The target is the acyl carrier protein from Burkholderia.

Target sequence: MTHTIDITETIHNTCRSVLGIPDLQSDEDFFERGVSSLTIVELQIQIEQLVQRQVPTSKLMAAPTVQGWSQVYREAAAS

Starting antibody Fv, with heavy (HC) and light (LC) chains each numbered sequentially: VH: QVQLVQSGSELKKPGASVKVSCKASGYTFTDRTMNWVRQAPGQGLEWMGWIKPKIGMLTYAQGFTGRFVFSLDTSVSTAYLQISSLKAEDTAVYYCARKLRVRPGRYSSLTGLDVWGQGTTVTVSS VL: DIQMTQSPSTLSASVGDRVTITCRASQSVSNGLAWYQQKPGKAPKLLIYKASNLQSGVPSRFSGSGSGTEFTLTISSLQPDDFATYYCQQDFLIPRTFGQGTKLEIK

Predicted structure:
Amino acid sequence: MTHTIDITETIHNTCRSVLGIPDLQSDEDFFERGVSSLTIVELQIQIEQLVQRQVPTSKLMAAPTVQGWSQVYREAAAS
Amino acid sequence: QVQLVQSGSELKKPGASVKVSCKASGYTFTDRTMNWVRQAPGQGLEWMGWIKPKIGMLTYAQGFTGRFVFSLDTSVSTAYLQISSLKAEDTAVYYCARKLRVRPGRYSSLTGLDVWGQGTTVTVSS
Amino acid sequence: DIQMTQSPSTLSASVGDRVTITCRASQSVSNGLAWYQQKPGKAPKLLIYKASNLQSGVPSRFSGSGSGTEFTLTISSLQPDDFATYYCQQDFLIPRTFGQGTKLEIK
Repeated sequence: MTHTIDITETIHNTCRSVLGIPDLQSDEDFFERGVSSLTIVELQIQIEQLVQRQVPTSKLMAAPTVQGWSQVYREAAAS
Repeated sequence: QVQLVQSGSELKKPGASVKVSCKASGYTFTDRTMNWVRQAPGQGLEWMGWIKPKIGMLTYAQGFTGRFVFSLDTSVSTAYLQISSLKAEDTAVYYCARKLRVRPGRYSSLTGLDVWGQGTTVTVSS
Repeated sequence: DIQMTQSPSTLSASVGDRVTITCRASQSVSNGLAWYQQKPGKAPKLLIYKASNLQSGVPSRFSGSGSGTEFTLTISSLQPDDFATYYCQQDFLIPRTFGQGTKLEIK
């Protein structure tokens, strides 16, 4: 049985794992939780491998939350 | 008794500078993002940007990259807005406003601005 | 930038009326939507955050709903203290943007 990949859940789980913040909520600002800009770029690389979509880093910085990134990646064209 | 108290109204000529202060009390100053909002006479609200005091991160809306400078002095729990080379179109009420935090230890970015300063009127005329 | 459009621009109503103000975003802002009340000469006051959450100290006659691009603020039974200008604000993307405002006037 094949399941469609949930972009939001994939991003959320990847963020919690990579950032080491297991209680991260989808509306929390990554920078307020102490995440550096370098870590954001590293996270972007890993997420894009999983969801097979690419977006400008500037769009991710405009909404630095799981909720914001989920919308950005859902709106992006599949690569 | 959380409050933001802004400096008094200013009357300036074109080309001058102004520095608006916003002193916070009743909470830990570094726990909340500080926003600046402009309201020209008879107009709506316009977001100018914010400063995140804990990490020193500044963000300006596009129209406010240049003559507008946010700063802060955490030792006196005060945020500042400096406007240089004042123009007549800078005439407005300038508000500082802090970001709501719903629960301790949570950093939601979707919460709005829960406490506002009383506003500082800057009037620029020849 | 996300444009926020409120309707109506002006609304006349009587004490006791049910009032609805709408806010439309030019693209989805998820549930990142706040509502403010502003009286002449005063700073705005936060009413609603995350589209539907009532801020502490705000009377329960205020409620918010919606997500994505369409949002409403409802006052179930208008009181004299409620005559003011109301603003929505998207709080999802940088830059944050406000609606142009809705002036609620006594009929």

All structures and binding outcomes here are computed predictions, with no affinity measurements behind them.

The first variant, HC L110E, is a far poorer predicted binder than the starting design, which remains the template. L110, in CDR-H3, rests against target D27, and with glutamate there the complex cannot be modelled reliably. The likely cause is a negative charge placed beside another.

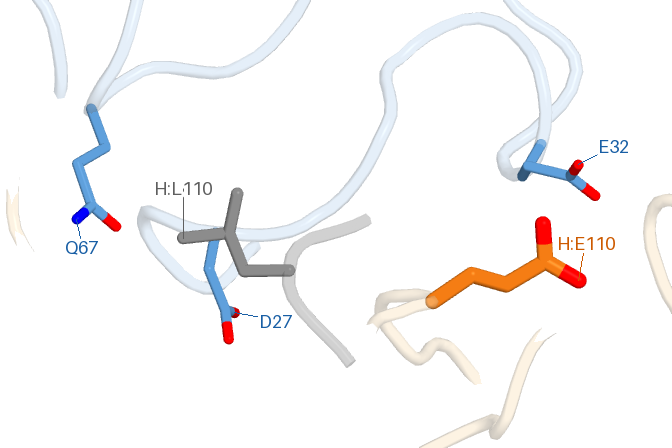
HC L110E laid onto the earlier pose near target D27, E32 and Q67, with the old side chain gray, the new one orange and target residues blue. Here and below, any dashes link polar atoms that lie close in one sampled model; the text counts only contacts that most of the models share.

LC I94Y, in CDR-L3, gives a far better predicted binder. Isoleucine contacts only target A62, with which it shares a backbone hydrogen bond. Tyrosine keeps both interactions, reaches target F31 and P64, and both touches and hydrogen-bonds to target D29. Nearby, HC W50 settles against target F31 and E32, while HC K52 loses its salt bridges and HC T33 its hydrogen bond. A ring with a polar tip seems well suited to this partly nonpolar, partly acidic patch. The variant becomes the template.

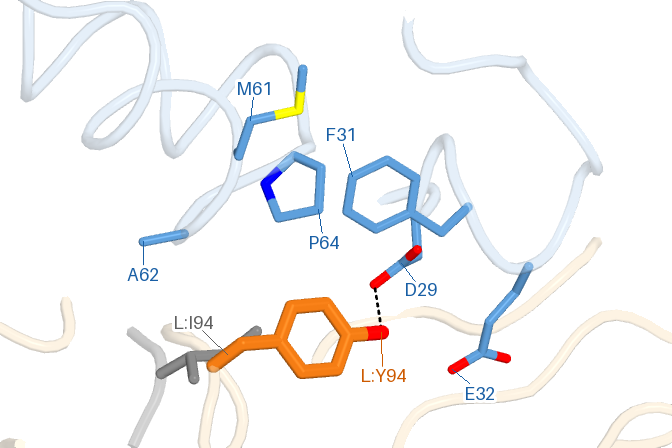
LC I94Y with target D29, F31, A62 and P64.

Combining HC S109T with LC Y94I makes a much poorer predicted binder, with no dependable pose. S109, in CDR-H3, only grazes target D27 in the template. Undoing the tyrosine could explain much of the loss, so the effect of threonine is unknown.

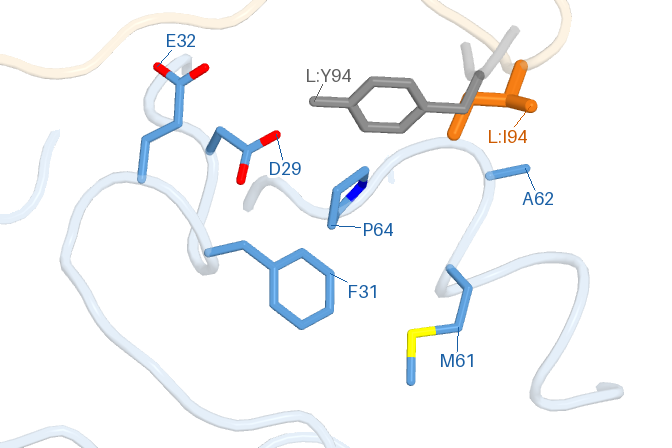
LC Y94I with target D29, F31, A62 and P64.

With LC S28K and S30A, both in CDR-L1, predicted binding is about the same. Position 28 keeps its backbone hydrogen bond to target Q71 but loses the side-chain one, and LC S30 and N31 both lose their bonds to target Q67. These bonds appear dispensable, perhaps because water can replace them. The template stays.

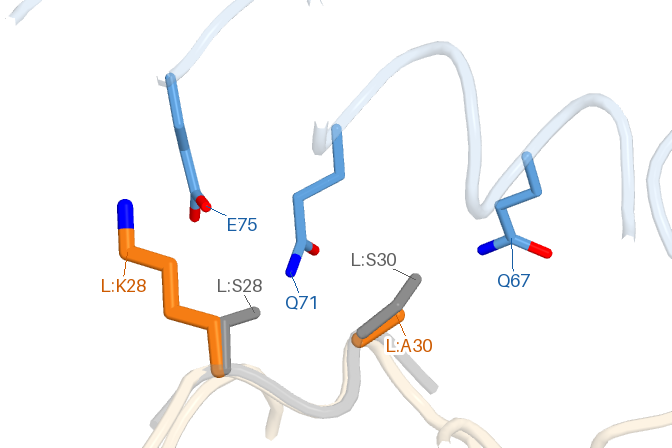
LC S28K and S30A with target Q67, Q71 and E75.

The pair LC S30N and F92L yields a far poorer predicted binder that cannot be placed on the target with confidence. In the template, S30 hydrogen-bonds to target Q67, and F92 of CDR-L3 lies across the helix bearing Q67, G68 and Q71. Glycine leaves an open surface that a flat ring can cover, so losing phenylalanine is a plausible cause, though asparagine may contribute.

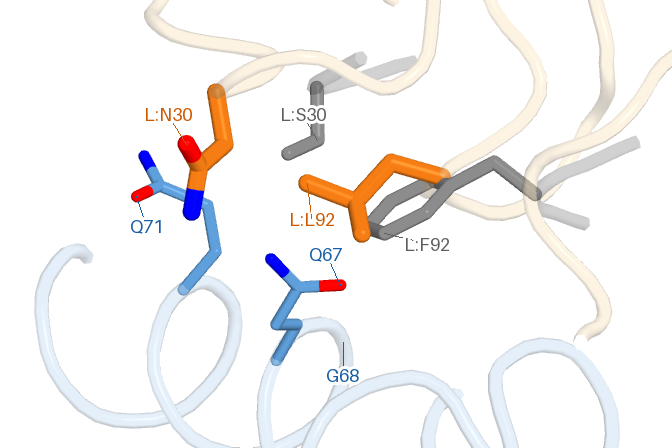
LC F92L and S30N with target Q67, G68 and Q71.

LC L93G leaves predicted binding essentially unchanged. Leucine touches target A63, whereas glycine only brushes A62. The HC R103 salt bridge to target D27 and the LC N31 bond to target Q67 also disappear. Leucine seems to add little here, and the change is not kept.

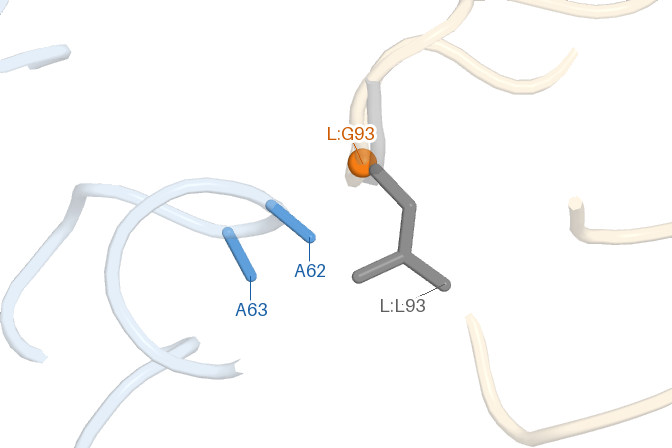
LC L93G with target A62 and A63.

HC K99R together with LC K50N is a much poorer predicted binder. K99 in CDR-H3 and K50 in CDR-L2 form salt bridges with target E32 and D27, respectively. Arginine keeps the charge but only skims target D29, and asparagine finds no stable partner. The pose shifts, taking HC W50 from target F31 and E32 to A62. The lysines may help position the binder, but this variant cannot separate their roles.

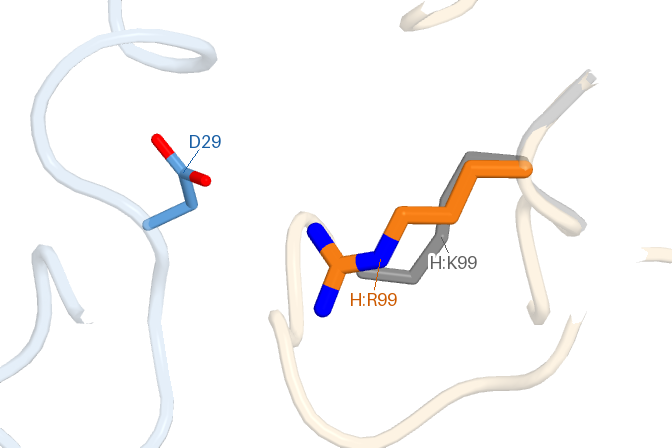
HC K99R near target D29, with the old binder laid onto the new pose.

LC Y94S also makes a far poorer predicted binder. Serine retains the backbone bond and contact with target A62 but cannot reach D29, F31 or P64. HC W50 loses its contacts, and the original polar interactions of HC T33 and K52 return without making up the loss. Both serine and isoleucine suggest that the tyrosine side chain is what matters.

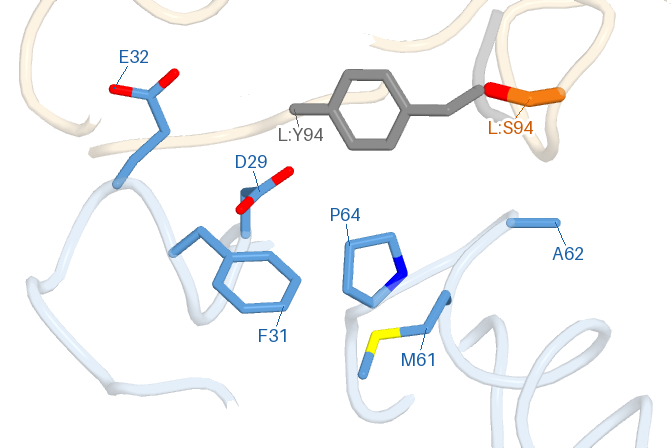
LC Y94S with target D29, F31, A62 and P64.

Changing LC R96 to leucine, R96L, produces a much poorer predicted binder with no reliable pose. This CDR-L3 arginine forms a salt bridge with target D29. Leucine probably leaves that carboxylate in the interface without a countercharge.

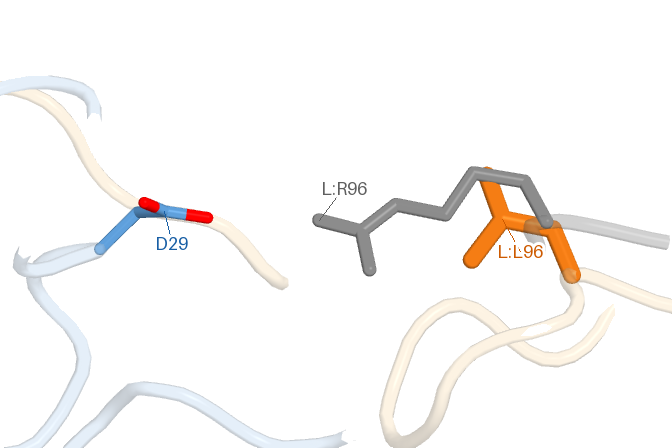
LC R96L with target D29.

The variant carrying HC T33R and R106K is a poorer predicted binder. In CDR-H1, threonine rests against target E32, and arginine adds salt bridges to D29 and E32. However, HC K99 and LC R96 lose their bridges to those same acids. In CDR-H3, lysine at 106 keeps the bridge to target D23 but loses the one to E28 and the bond to the D23 backbone. The new arginine may simply displace established partners, although either change could be responsible. The template is retained.

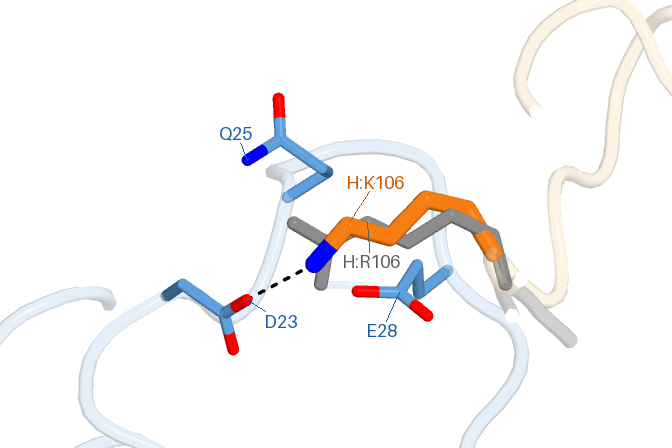
HC R106K with target D23, Q25 and E28.

HC K52L with HC L100F gives a better predicted binder. K52, in CDR-H2, lies against target E32 without a salt bridge in this template, and leucine only lightly touches F31, E32 and G34. Neither residue at 100, in CDR-H3, makes steady target contact. Elsewhere, HC I55 meets target G34, and HC S109 gains contact with target E28 and a hydrogen bond to the D29 backbone, while HC R103 and R106 lose contacts. Removing an unpaired charge or reshaping CDR-H3 might help, but the direct contacts do not explain the gain. Both changes enter the template.

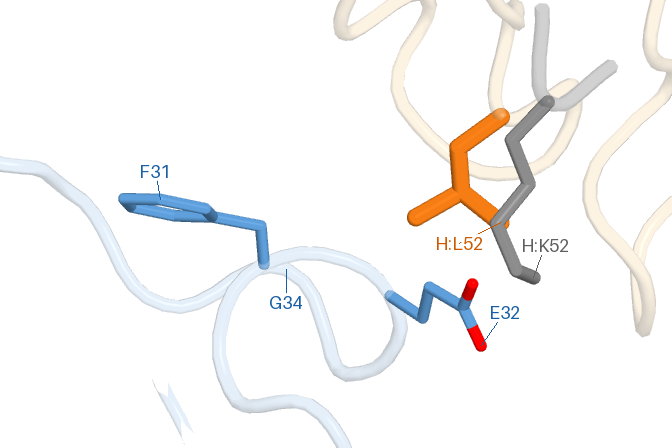
HC K52L with target F31, E32 and G34.

With LC L93W, the design is a better predicted binder. Leucine reaches only target A63, while tryptophan covers A62, A63 and V72, although LC Y94 loses touch with target F31. Since glycine and leucine perform alike, the gain probably needs a side chain large enough to span this nonpolar patch. This is the new template.

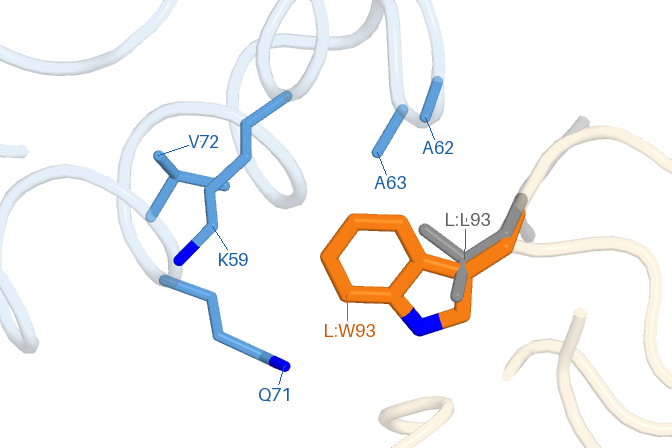
LC L93W with target A62, A63 and V72.

HC K99H results in a poorer predicted binder. Lysine lies along target E32 and forms a salt bridge with it, whereas the shorter, mostly neutral histidine offers only a hydrogen bond. HC Y107 and S109 also lose contact with target E28, and HC S109 its bond to the D29 backbone. Together with the arginine variant, this suggests that both the charge and the shape of lysine suit the site.

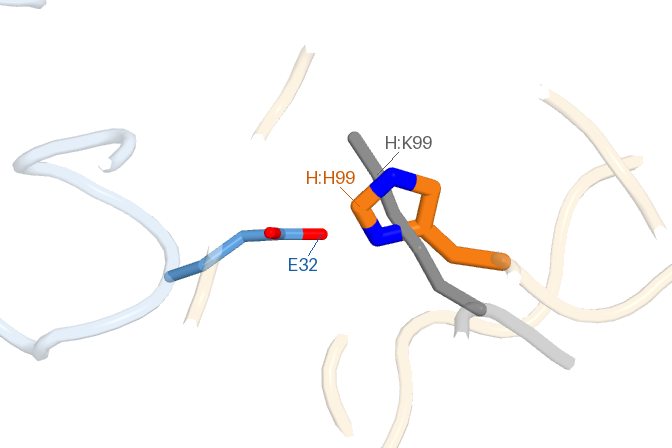
HC K99H with target E32.

For LC K50W, predicted binding is about level with the template, which stays. The salt bridge to target D27 gives way to a glancing contact. CDR-H3 rearranges too, with HC R106 gaining a bridge to target D23 as HC S109 loses contacts. The D27 bridge thus seems expendable, which points tentatively to HC K99R as the costlier change in the earlier pair.

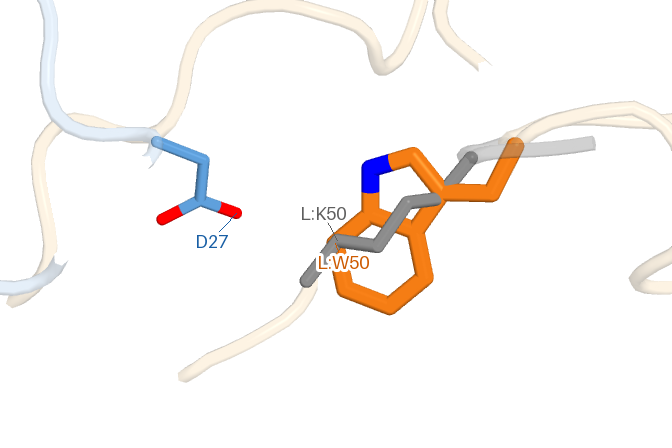
LC K50W with target D27.

Introducing LC S28R and F92V makes a far poorer predicted binder. Arginine loses the hydrogen bonds to target Q71, and valine leaves the Q67, G68 and Q71 surface, only grazing target A62 and A63. Neither change is tested alone, but lysine at 28 was tolerated and both variants lacking F92 fare badly, so the missing ring is the likelier cause.

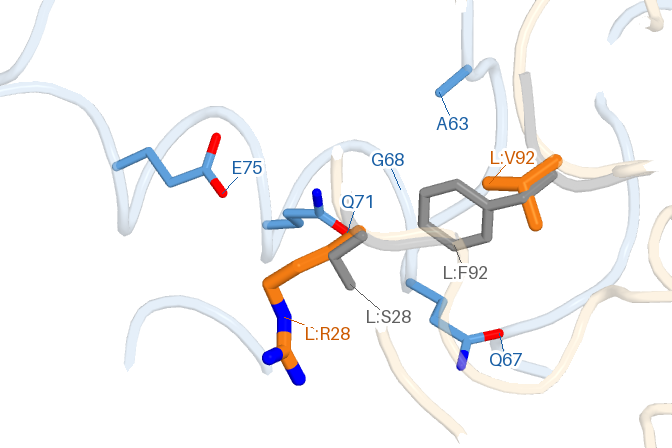
LC F92V and S28R with target Q67, G68 and Q71.

HC I55A, in CDR-H2, is neither a better nor a poorer predicted binder to any clear degree. Isoleucine touches target G34, and alanine makes no lasting contact. That interaction appears to be worth little, and the template is unchanged.

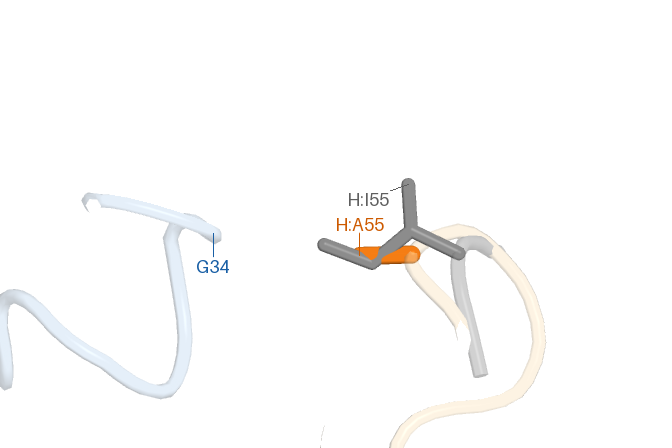
HC I55A with target G34.

HC F100L combined with LC Y94K is a much poorer predicted binder. Position 100 again has no steady target contact. Lysine at 94 forms a salt bridge with target D29 and keeps the A62 interactions, but loses P64, and HC W50 separates from target F31. Reverting position 100 may contribute, yet the other variants at 94 suggest that a charge cannot stand in for the ring.

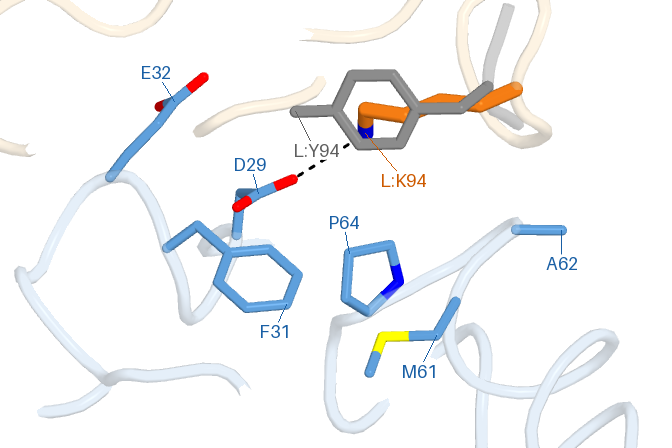
LC Y94K with target D29, F31, A62 and P64.

The best design carries HC K52L, HC L100F, LC L93W and LC I94Y. It is a far better predicted binder than the start, with a confidently modelled interface.

Final sequences: VH: QVQLVQSGSELKKPGASVKVSCKASGYTFTDRTMNWVRQAPGQGLEWMGWILPKIGMLTYAQGFTGRFVFSLDTSVSTAYLQISSLKAEDTAVYYCARKFRVRPGRYSSLTGLDVWGQGTTVTVSS VL: DIQMTQSPSTLSASVGDRVTITCRASQSVSNGLAWYQQKPGKAPKLLIYKASNLQSGVPSRFSGSGSGTEFTLTISSLQPDDFATYYCQQDFWYPRTFGQGTKLEIK

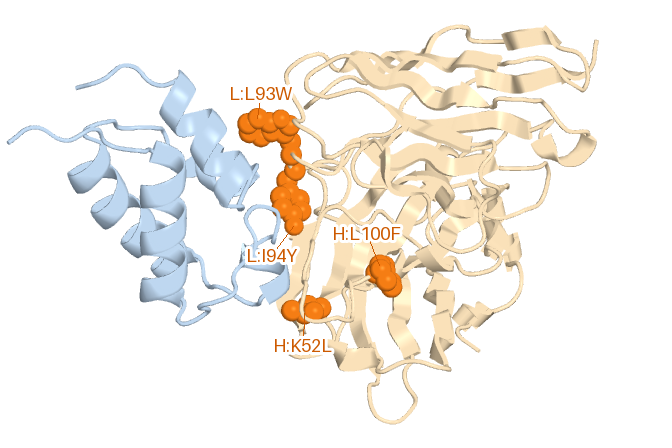
The final complex, with the target pale blue, the binder pale orange and side chains that differ from the start as orange spheres.

For this target, the predictions favor a run of aromatic residues in CDR-L3. LC Y94 spans target D29, A62 and P64 and seems to help seat HC W50 against target F31 and E32. LC W93 covers target A62, A63 and V72. LC F92 lies over target Q67, G68 and Q71, though its importance is inferred from paired changes.

Target D29 and E32 favor well-placed positive partners, LC R96 and HC K99, while leucine suits HC 110 beside target D27. HC L52 and F100 are favored as a pair. LC 28, LC 30, LC 50 and HC 55 each accept at least one substitution with little predicted effect.

The predictions argue against shrinking the CDR-L3 aromatics, replacing LC R96 or HC K99, and putting an acid next to target D27. More tentatively, they discourage crowding extra positive charge around acids that already have partners.